# Side-chain requirements of a nanobody against a CRP-like regulator

The nanobody covers a mixed surface on the CRP-like cAMP-activated global transcriptional regulator from Desulfovibrionaceae: largely hydrophobic strands, their adjoining loops, and helices bearing polar and charged residues. All structures and binding effects described here come from computation, not experiment.

Target sequence: MKSSYNQLAKELLDAYARRSQQTMAQITETTVPSGTLIINQEELLESVFIVLHGSMKIHLNTTKGTEYLVAIIGPGELIGEVEALTEDLATCSVTAMTESRVAKISQYAYRCWLKDDHEFTQLINRIISKRLQMLTKRSAIRLSYPMEYSVLKLLKMASIQNEPKKFDISKDGIANYLGTSVRSINRILKDLQSKKVLSTSKTIEIISMDNLEKALRAHNE

Starting nanobody: QVQLVESGGGLVQPGGSLRLSCAASGFTLSDSVMNWVRQPPGKGLEWVSGIFGDSDVSVYADSVEGRFTIIRDNDKKMVYLQMTSLKTEDTAVYYCAKDWDRWIWVDGGFFDHEGQGTQVTVSS

In silico complex, binder last:
């Protein structure tokens, strides 16, 4: 059985390689060093990107400049393609994790490419459909655990990736990432505060890793 | 049926080296994102390294960057983790993990691992 995920990445890179002269004239390829910010969280996007080589990290930024790594993506991935159609602000930041080569396409040029190339449009439909299947599967796994457990796992991972200190990711950022309401996040944070896992004065601060681990074990992962 | 079998662990002194092996079957290795994850004593799973499909682009957690190398051999259906300059903090059970999608998700709680892992113990 073919892996449909790797095949779609190969098909995207093939479609890019066969792009029309008109499309080619509207695309800029560039090599960016590790650490280059491609998309900034909560900003309006003007471009779509294709990762041609290298890797990107998807992360949440805090008001104090710390980063919480969520996922890593590689070649044959699109960045900003959903926002090009929905006109929403970026949910997460995207930064080059390694030296990377990207194709940068204005949103206008991207929409023209979709309009003018039916095979490309069908490919994008398949890519987005597979991403929906992925997110559906991850949501089903998450729904087999209480939302408090998902918050605890996010907080634990953020602590491992950085030195323990004040957790100043926004409540809106947490709610958006976990697919829930800010009201639900507020309720969970109050519960965790009562269990002496964290404090929530101005920012989220983990006050006991032992209590965090105890709360995780209580959910019988 | 996906099967992943880890081996190559052992007891080493700080500064030592080990090469972990993962025998993969039941899927097309060259089309998959493959990862190494580890579970230190009394702690949860921690992502270590990943390698993307046909590109062989490899990525590493900050704690192992420069010391560990992930290698894929599609002909032998093997994934390796070459570890050097080992530290006591590297003591863990190491697992090979296949991701069912193209993203490496580093949020810990959703890694799928199939094998029993291989123990690496770094102590003097």
């Amino acid at each position: 059985m073919k892996s449909s995920y790797n095949q779609l990445a190969k098909e995207l890179l093939d479609a890019y390689a066969r792009r029309s002269q008109q499309t080619m004239a509207q695309i800029t390829e560039t090599t960016v060093p590790s650490g280059t910010l491609i998309i900034n969280q909560e900003e309006l996007l003007e471009s779509v990107f294709i990762v041609l080589h290298g890797s990107m990290k998807i992360h949440l930024n805090t008001t104090k400049g710390t980063e919480y790594l969520v996922a890593i993506i590689g070649p044959g991935e699109l960045i900003g393609e959903v926002e090009a159609l929905t006109e929403d602000l970026a949910t997460c930041s995207v930064t080059a994790m390694t030296e990377s080569r990207v194709a940068k396409i204005s949103q206008y040029a991207y929409r023209c490419w979709l309009k003018d190339d039916h095979e490309f449009t069908q490919l994008i439909n398949r890519i987005i459909s597979k991403r929906l299947q992925m997110l559906t599967k991850r949501s089903a796994i998450r729904l087999s655990y209480p939302m408090e457990y998902s918050v605890l796992k996010l907080l634990k991972m953020a602590s491992i990736q950085n030195e323990p200190k004040k957790f100043d990711i926004s409540k809106d950022g947490i709610a958006n990432y976990l697919g829930t309401s800010v009201r639900s996040i507020n309720r969970i944070l109050k519960d965790l505060q009562s269990k002496k896992v964290l404090s929530t004065s101005k920012t989220i601060e983990i006050i006991s890793m032992d209590n965090l681990e105890k709360a995780l074990r209580a959910h019988n992962e | 049926q996906v099967q992943l079998v880890e081996s190559g662990g052992g007891l080493v002194q700080p500064g030592g080296s080990l090469r972990l092996s993962c025998a993969a079957s039941g899927f097309t290795l060259s089309d998959s994102v493959m990862n190494w994850v580890r579970q230190p004593p009394g702690k949860g799973l921690e992502w270590v390294s990943g390698i993307f499909g046909d590109s062989d682009v490899s990525v590493y957690a900050d704690s192992v960057e420069g010391r560990f190398t992930i290698i894929r051999d599609n002909d032998k259906k093997m994934v390796y983790l070459q570890m050097t300059s080992l530290k006591t903090e590297d003591t863990a059970v190491y697992y090979c993990a296949k991701d069912w999608d193209r993203w490496i998700w580093v949020d810990g709680g959703f890694f799928d691992h199939e094998g029993q892992g291989t123990q690496v113990t770094v102590s003097s």

In the starting model, binder Ile104 and Val106 form backbone hydrogen bonds with target strand residues Ile72 and Val70, while neighbouring side chains reach the helices. Each variant is made from, and compared with, the best design so far, called the incumbent.

## W103Y

With W103Y, the modelled interface deteriorates. Binder Trp103 lies against target Ile58, Ile73 and Arg131 and donates a hydrogen bond to Glu77, whereas the tyrosine variant cannot be placed reliably. In this background, the indole may combine packing and hydrogen bonding better than the smaller phenol.

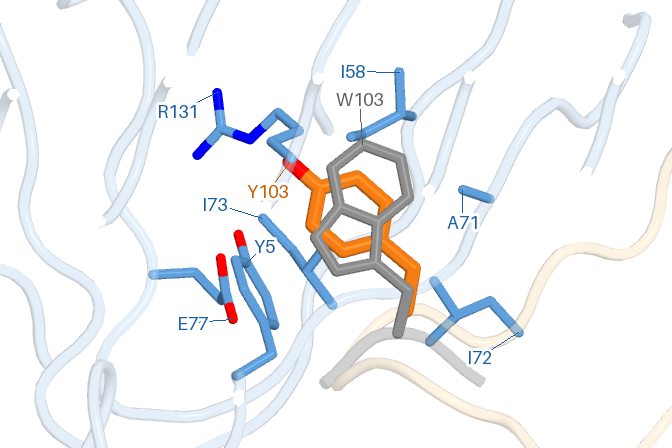
W103Y, with the old side chain gray, the new one orange, and target residues including Ile58, Ile73 and Glu77 blue. Throughout, dashed lines are the polar contacts of just the one model drawn; the text follows the consensus of the predictions, so the two can differ.

## S55N

The predicted effect of S55N is strongly negative. Binder Ser55 rests on Pro75 in a target loop, and asparagine leaves the complex without a dependable arrangement. That modest original contact does not explain so large a loss.

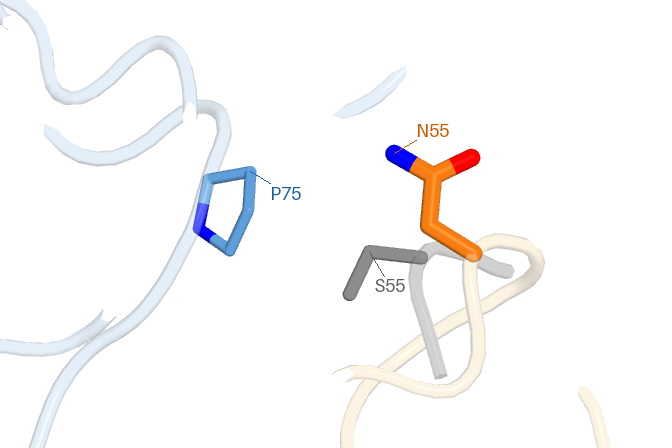
S55N beside target Pro75.

## D101N

D101N makes the modelled interface deteriorate sharply. Binder Asp101 contacts target helix residues Tyr5 and Met134, but the variant's position is uncertain. Because asparagine is nearly the same size, the lost charge or altered hydrogen bonding is a likelier cause than bulk.

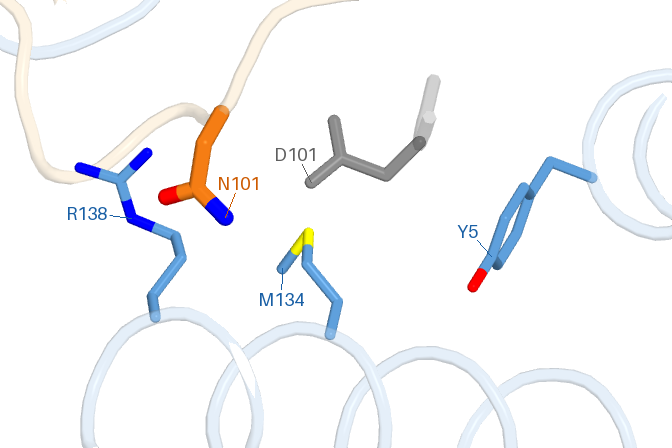
D101N laid onto the incumbent's pose, near target Tyr5, Met134 and Arg138.

## F52L/V59I

Together, F52L/V59I have a negative predicted effect. Binder Phe52 spans target Ile72 through Pro75, whereas leucine reaches only Ile72. At binder position 59, isoleucine keeps target Ile72 but exchanges Met97 for Leu69. Despite some new packing elsewhere, the salt bridge from binder Asp54 to target Lys10 disappears. Reduced coverage of the loop may matter, although the mutations are not separated.

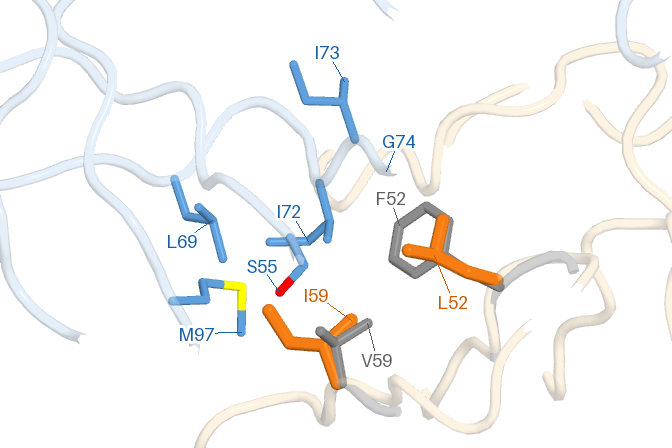
F52L/V59I near target Leu69, Ile72 and Met97, with the old binder laid onto the new pose.

## F52T

Under F52T alone, the modelled interface deteriorates severely. No trustworthy binding geometry remains once the binder loses the ring that covers target Ile72 through Pro75. Threonine is probably too short and polar to replace that broad surface.

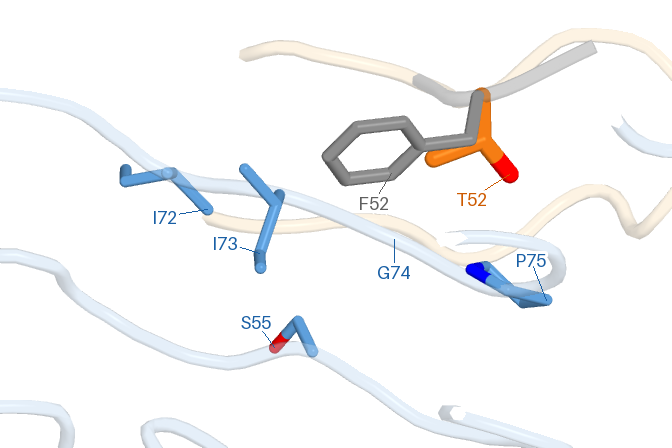
F52T laid onto the incumbent's pose, facing target Ile72, Ile73, Gly74 and Pro75.

## S55F

S55F is about neutral in its predicted effect, and the starting design remains the incumbent. The binder's new phenylalanine keeps the contact with target Pro75 and adds helix residues Ala9 and Leu13, without evident benefit. Since this ring fits, size alone is unlikely to explain the asparagine result.

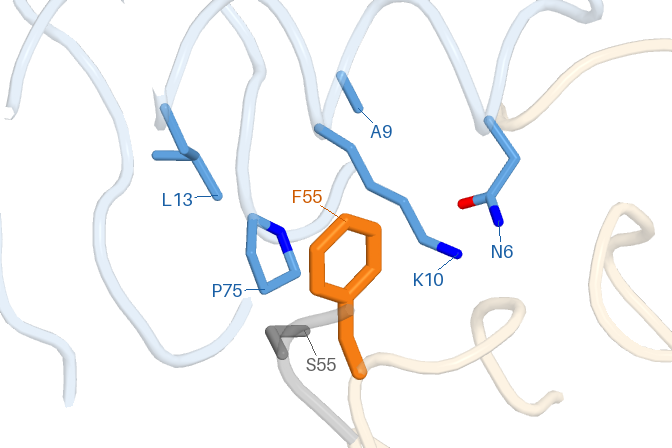
S55F among target Ala9, Leu13 and Pro75.

## G53T/V59W

For G53T/V59W, the predicted effect is strongly negative. Binder Gly53 has no persistent target contact, Val59 sits against target Ile72 and Met97, and the variant has no credible placement. Tryptophan might crowd the valine's site, or threonine might restrict the loop backbone; the result cannot distinguish these.

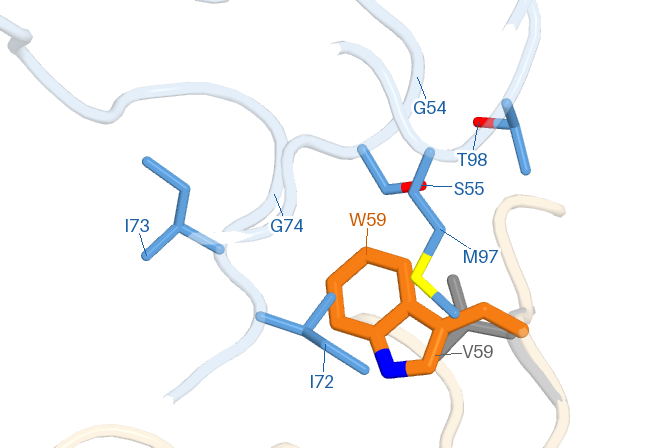
V59W laid onto the incumbent's pose, near target Ile72 and Met97.

## R102L

The modelled interface deteriorates greatly with R102L. Binder Arg102 lies along target Tyr5, Asn6 and Ala9, hydrogen-bonds to the Pro75 backbone and forms a salt bridge with Glu77. The leucine variant finds no settled pose, plausibly because it removes those polar bonds while leaving hydrophobic bulk beside their partners.

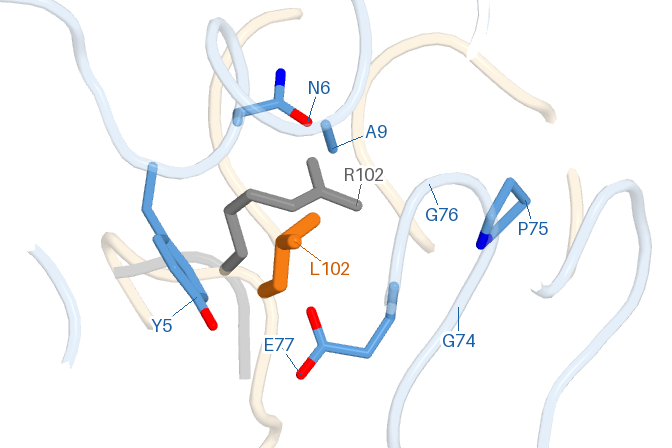
R102L with target Tyr5, Asn6, Pro75 and Glu77.

## V57T/F110H

With V57T/F110H, the modelled interface improves, and this variant becomes the incumbent. Binder Val57 touches target His53, Gly54 and Pro75, whereas threonine retains only Gly54. At binder position 110, histidine keeps target Ile141 and trades Arg138 for Tyr145, while binder Trp100 also gains Ile141. Both mutations add polarity at roughly similar size, which may suit partly exposed sites, but neither can be credited alone.

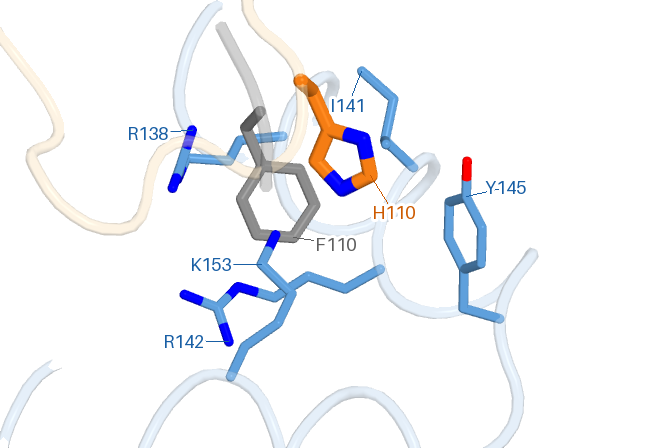
F110H near target Arg138, Ile141 and Tyr145.

## W100D/H110F

The predicted effect of W100D/H110F is negative. Binder Trp100 covers target helix residues Met134, Lys137 and Ile141, while aspartate only grazes the first two. The binder's restored Phe110 meets target Arg138 instead of Ile141 and Tyr145. Lost packing along the helix is a reasonable explanation, though the reversion may contribute.

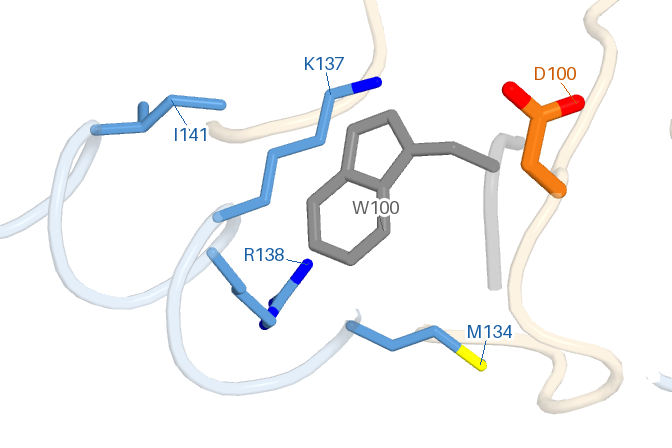
W100D opposite target Met134, Lys137 and Ile141.

## V106P

V106P has a positive predicted effect and is carried forward. The binder's proline retains target Leu69 and Ile72 but loses packing against Val70 and, lacking an amide hydrogen, the backbone bond to it. Meanwhile, target Arg138 exchanges its salt bridge with binder Asp107 for bridges with Asp99 and Asp101. A stiffer loop and rearranged charge pairs may outweigh the lost bond.

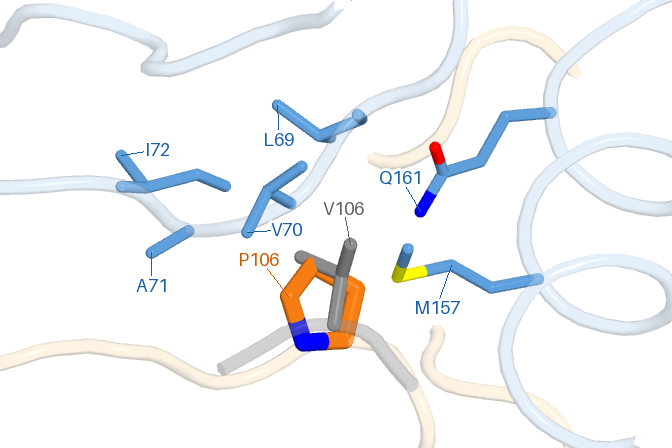
V106P alongside target Leu69, Val70 and Ile72.

## W100D/P106I

W100D/P106I causes the modelled interface to deteriorate markedly. Binder Ile106 recovers the backbone bond to target Val70, but Asp100 makes no lasting contact where tryptophan meets target Met134, Lys137 and Arg138. The binder shifts, and its Asp99 and Asp101 lose their bridges to Arg138. Both variants containing W100D fare worse, which implicates that mutation without isolating it.

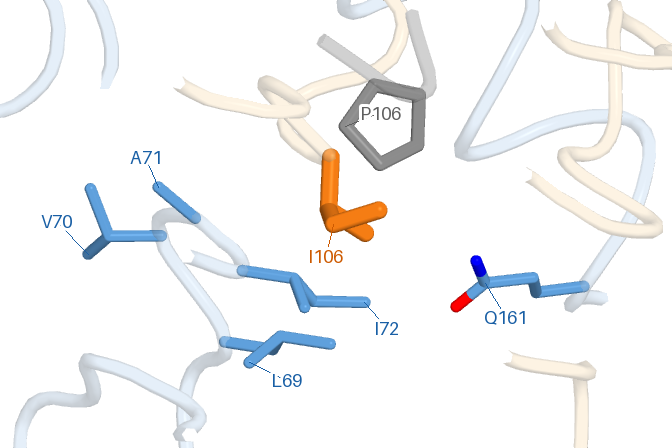
P106I next to target Leu69, Val70 and Ile72.

## G53W/R102G

For G53W/R102G, the predicted effect is strongly positive, and both mutations enter the incumbent. Where binder Gly53 has no regular partner, tryptophan lies against target Asn6, Ala9, Lys10, Leu13 and Pro75. Binder Gly102 only brushes target Tyr5 and Asn6, giving up the arginine's hydrogen bonds and its bridge to Glu77. The pose shifts, and the salt bridges of binder Asp54 and Asp99 also go.

Tryptophan takes over part of the surface that arginine covered, so glycine may make room for it. Such compensation, absent from R102L, would reconcile the two outcomes, but neither mutation is tested alone.

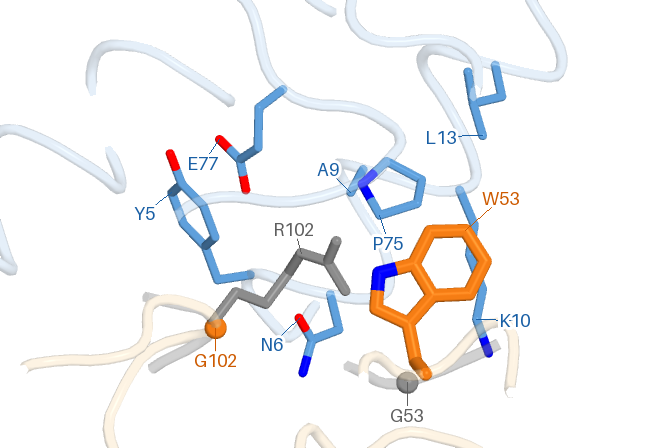
G53W/R102G with target Asn6, Ala9, Lys10, Leu13, Pro75 and Glu77.

## W103Y in the new background

This time, W103Y leaves the modelled interface essentially unchanged, and the incumbent keeps tryptophan. Binder Trp103 now contacts target Ile58, Ala71, Ile73 and Met134 and hydrogen-bonds to Glu77; tyrosine simply rests against Ile73 and Glu77. The intervening mutations may have made the interface less dependent on this position.

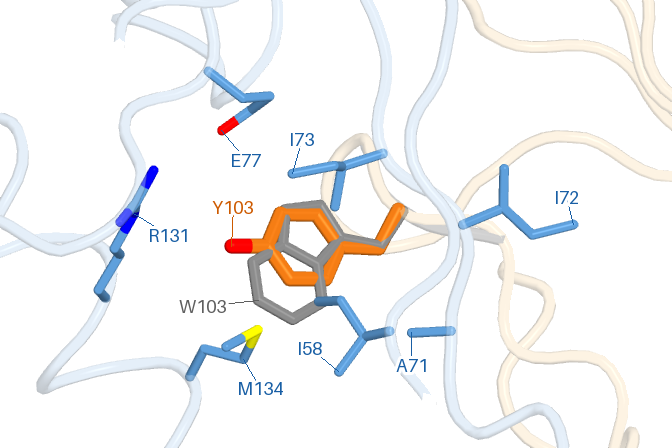
W103Y amid target Ile58, Ile73, Glu77 and Met134.

## D101W/I104K

With D101W/I104K, the modelled interface deteriorates steeply. Binder Asp101 touches target Met134 and pairs with Arg138, while binder Ile104 meets target Ile72 through both packing and backbone bonding. The variant cannot be positioned with confidence. Removing the acid and placing a charge beside a hydrophobic strand are both plausible causes.

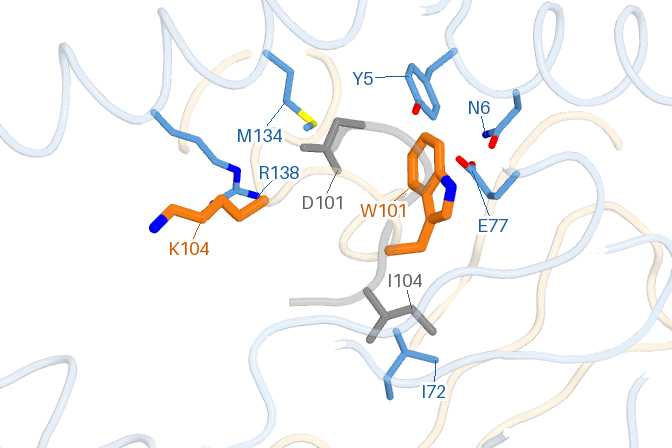
D101W/I104K laid onto the incumbent's pose, near target Ile72, Met134 and Arg138.

## The resulting design and the target's preferences

The best design carries G53W/V57T/R102G/V106P/F110H. Its interface is predicted with confidence and improves greatly on that of the start.

Final nanobody: QVQLVESGGGLVQPGGSLRLSCAASGFTLSDSVMNWVRQPPGKGLEWVSGIFWDSDTSVYADSVEGRFTIIRDNDKKMVYLQMTSLKTEDTAVYYCAKDWDGWIWPDGGHFDHEGQGTQVTVSS

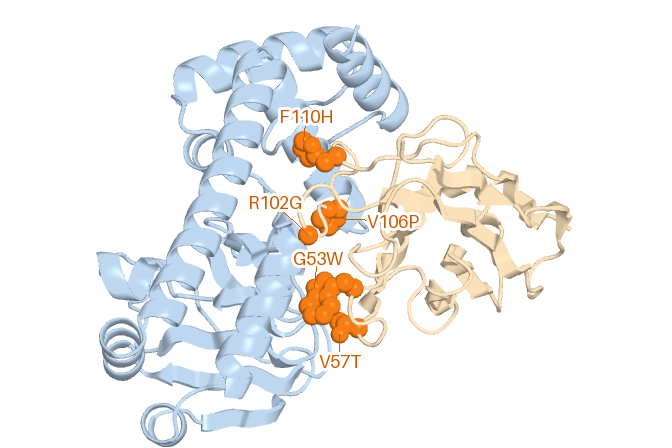
The final complex, with the target pale blue, the binder pale orange and side chains that differ from the start as orange spheres.

The predictions favor a hydrophobic core over the target's strands and the loop containing Pro75. Binder Phe52 and Trp105 supply aromatic surfaces, Ile104 pairs its backbone with target Ile72, and proline suits position 106. Binder position 103 is safest as tryptophan, with tyrosine tolerated only in the later background.

On the helices, they favor binder Trp53, accompanied by Gly102, against the target's Asn6 to Leu13 segment. They also favor binder Trp100 against target Lys137 and Ile141, and an acid at binder position 101 near target Arg138. The binder's more polar Thr57 and His110 are supported as a pair.

In the binder, the predictions argue against shrinking Phe52, neutralizing Asp101, and introducing asparagine at 55 or leucine at 102. Aspartate at 100, tryptophan at 59 and lysine at 104 also appear unfavorable, although that evidence comes only from combined mutations.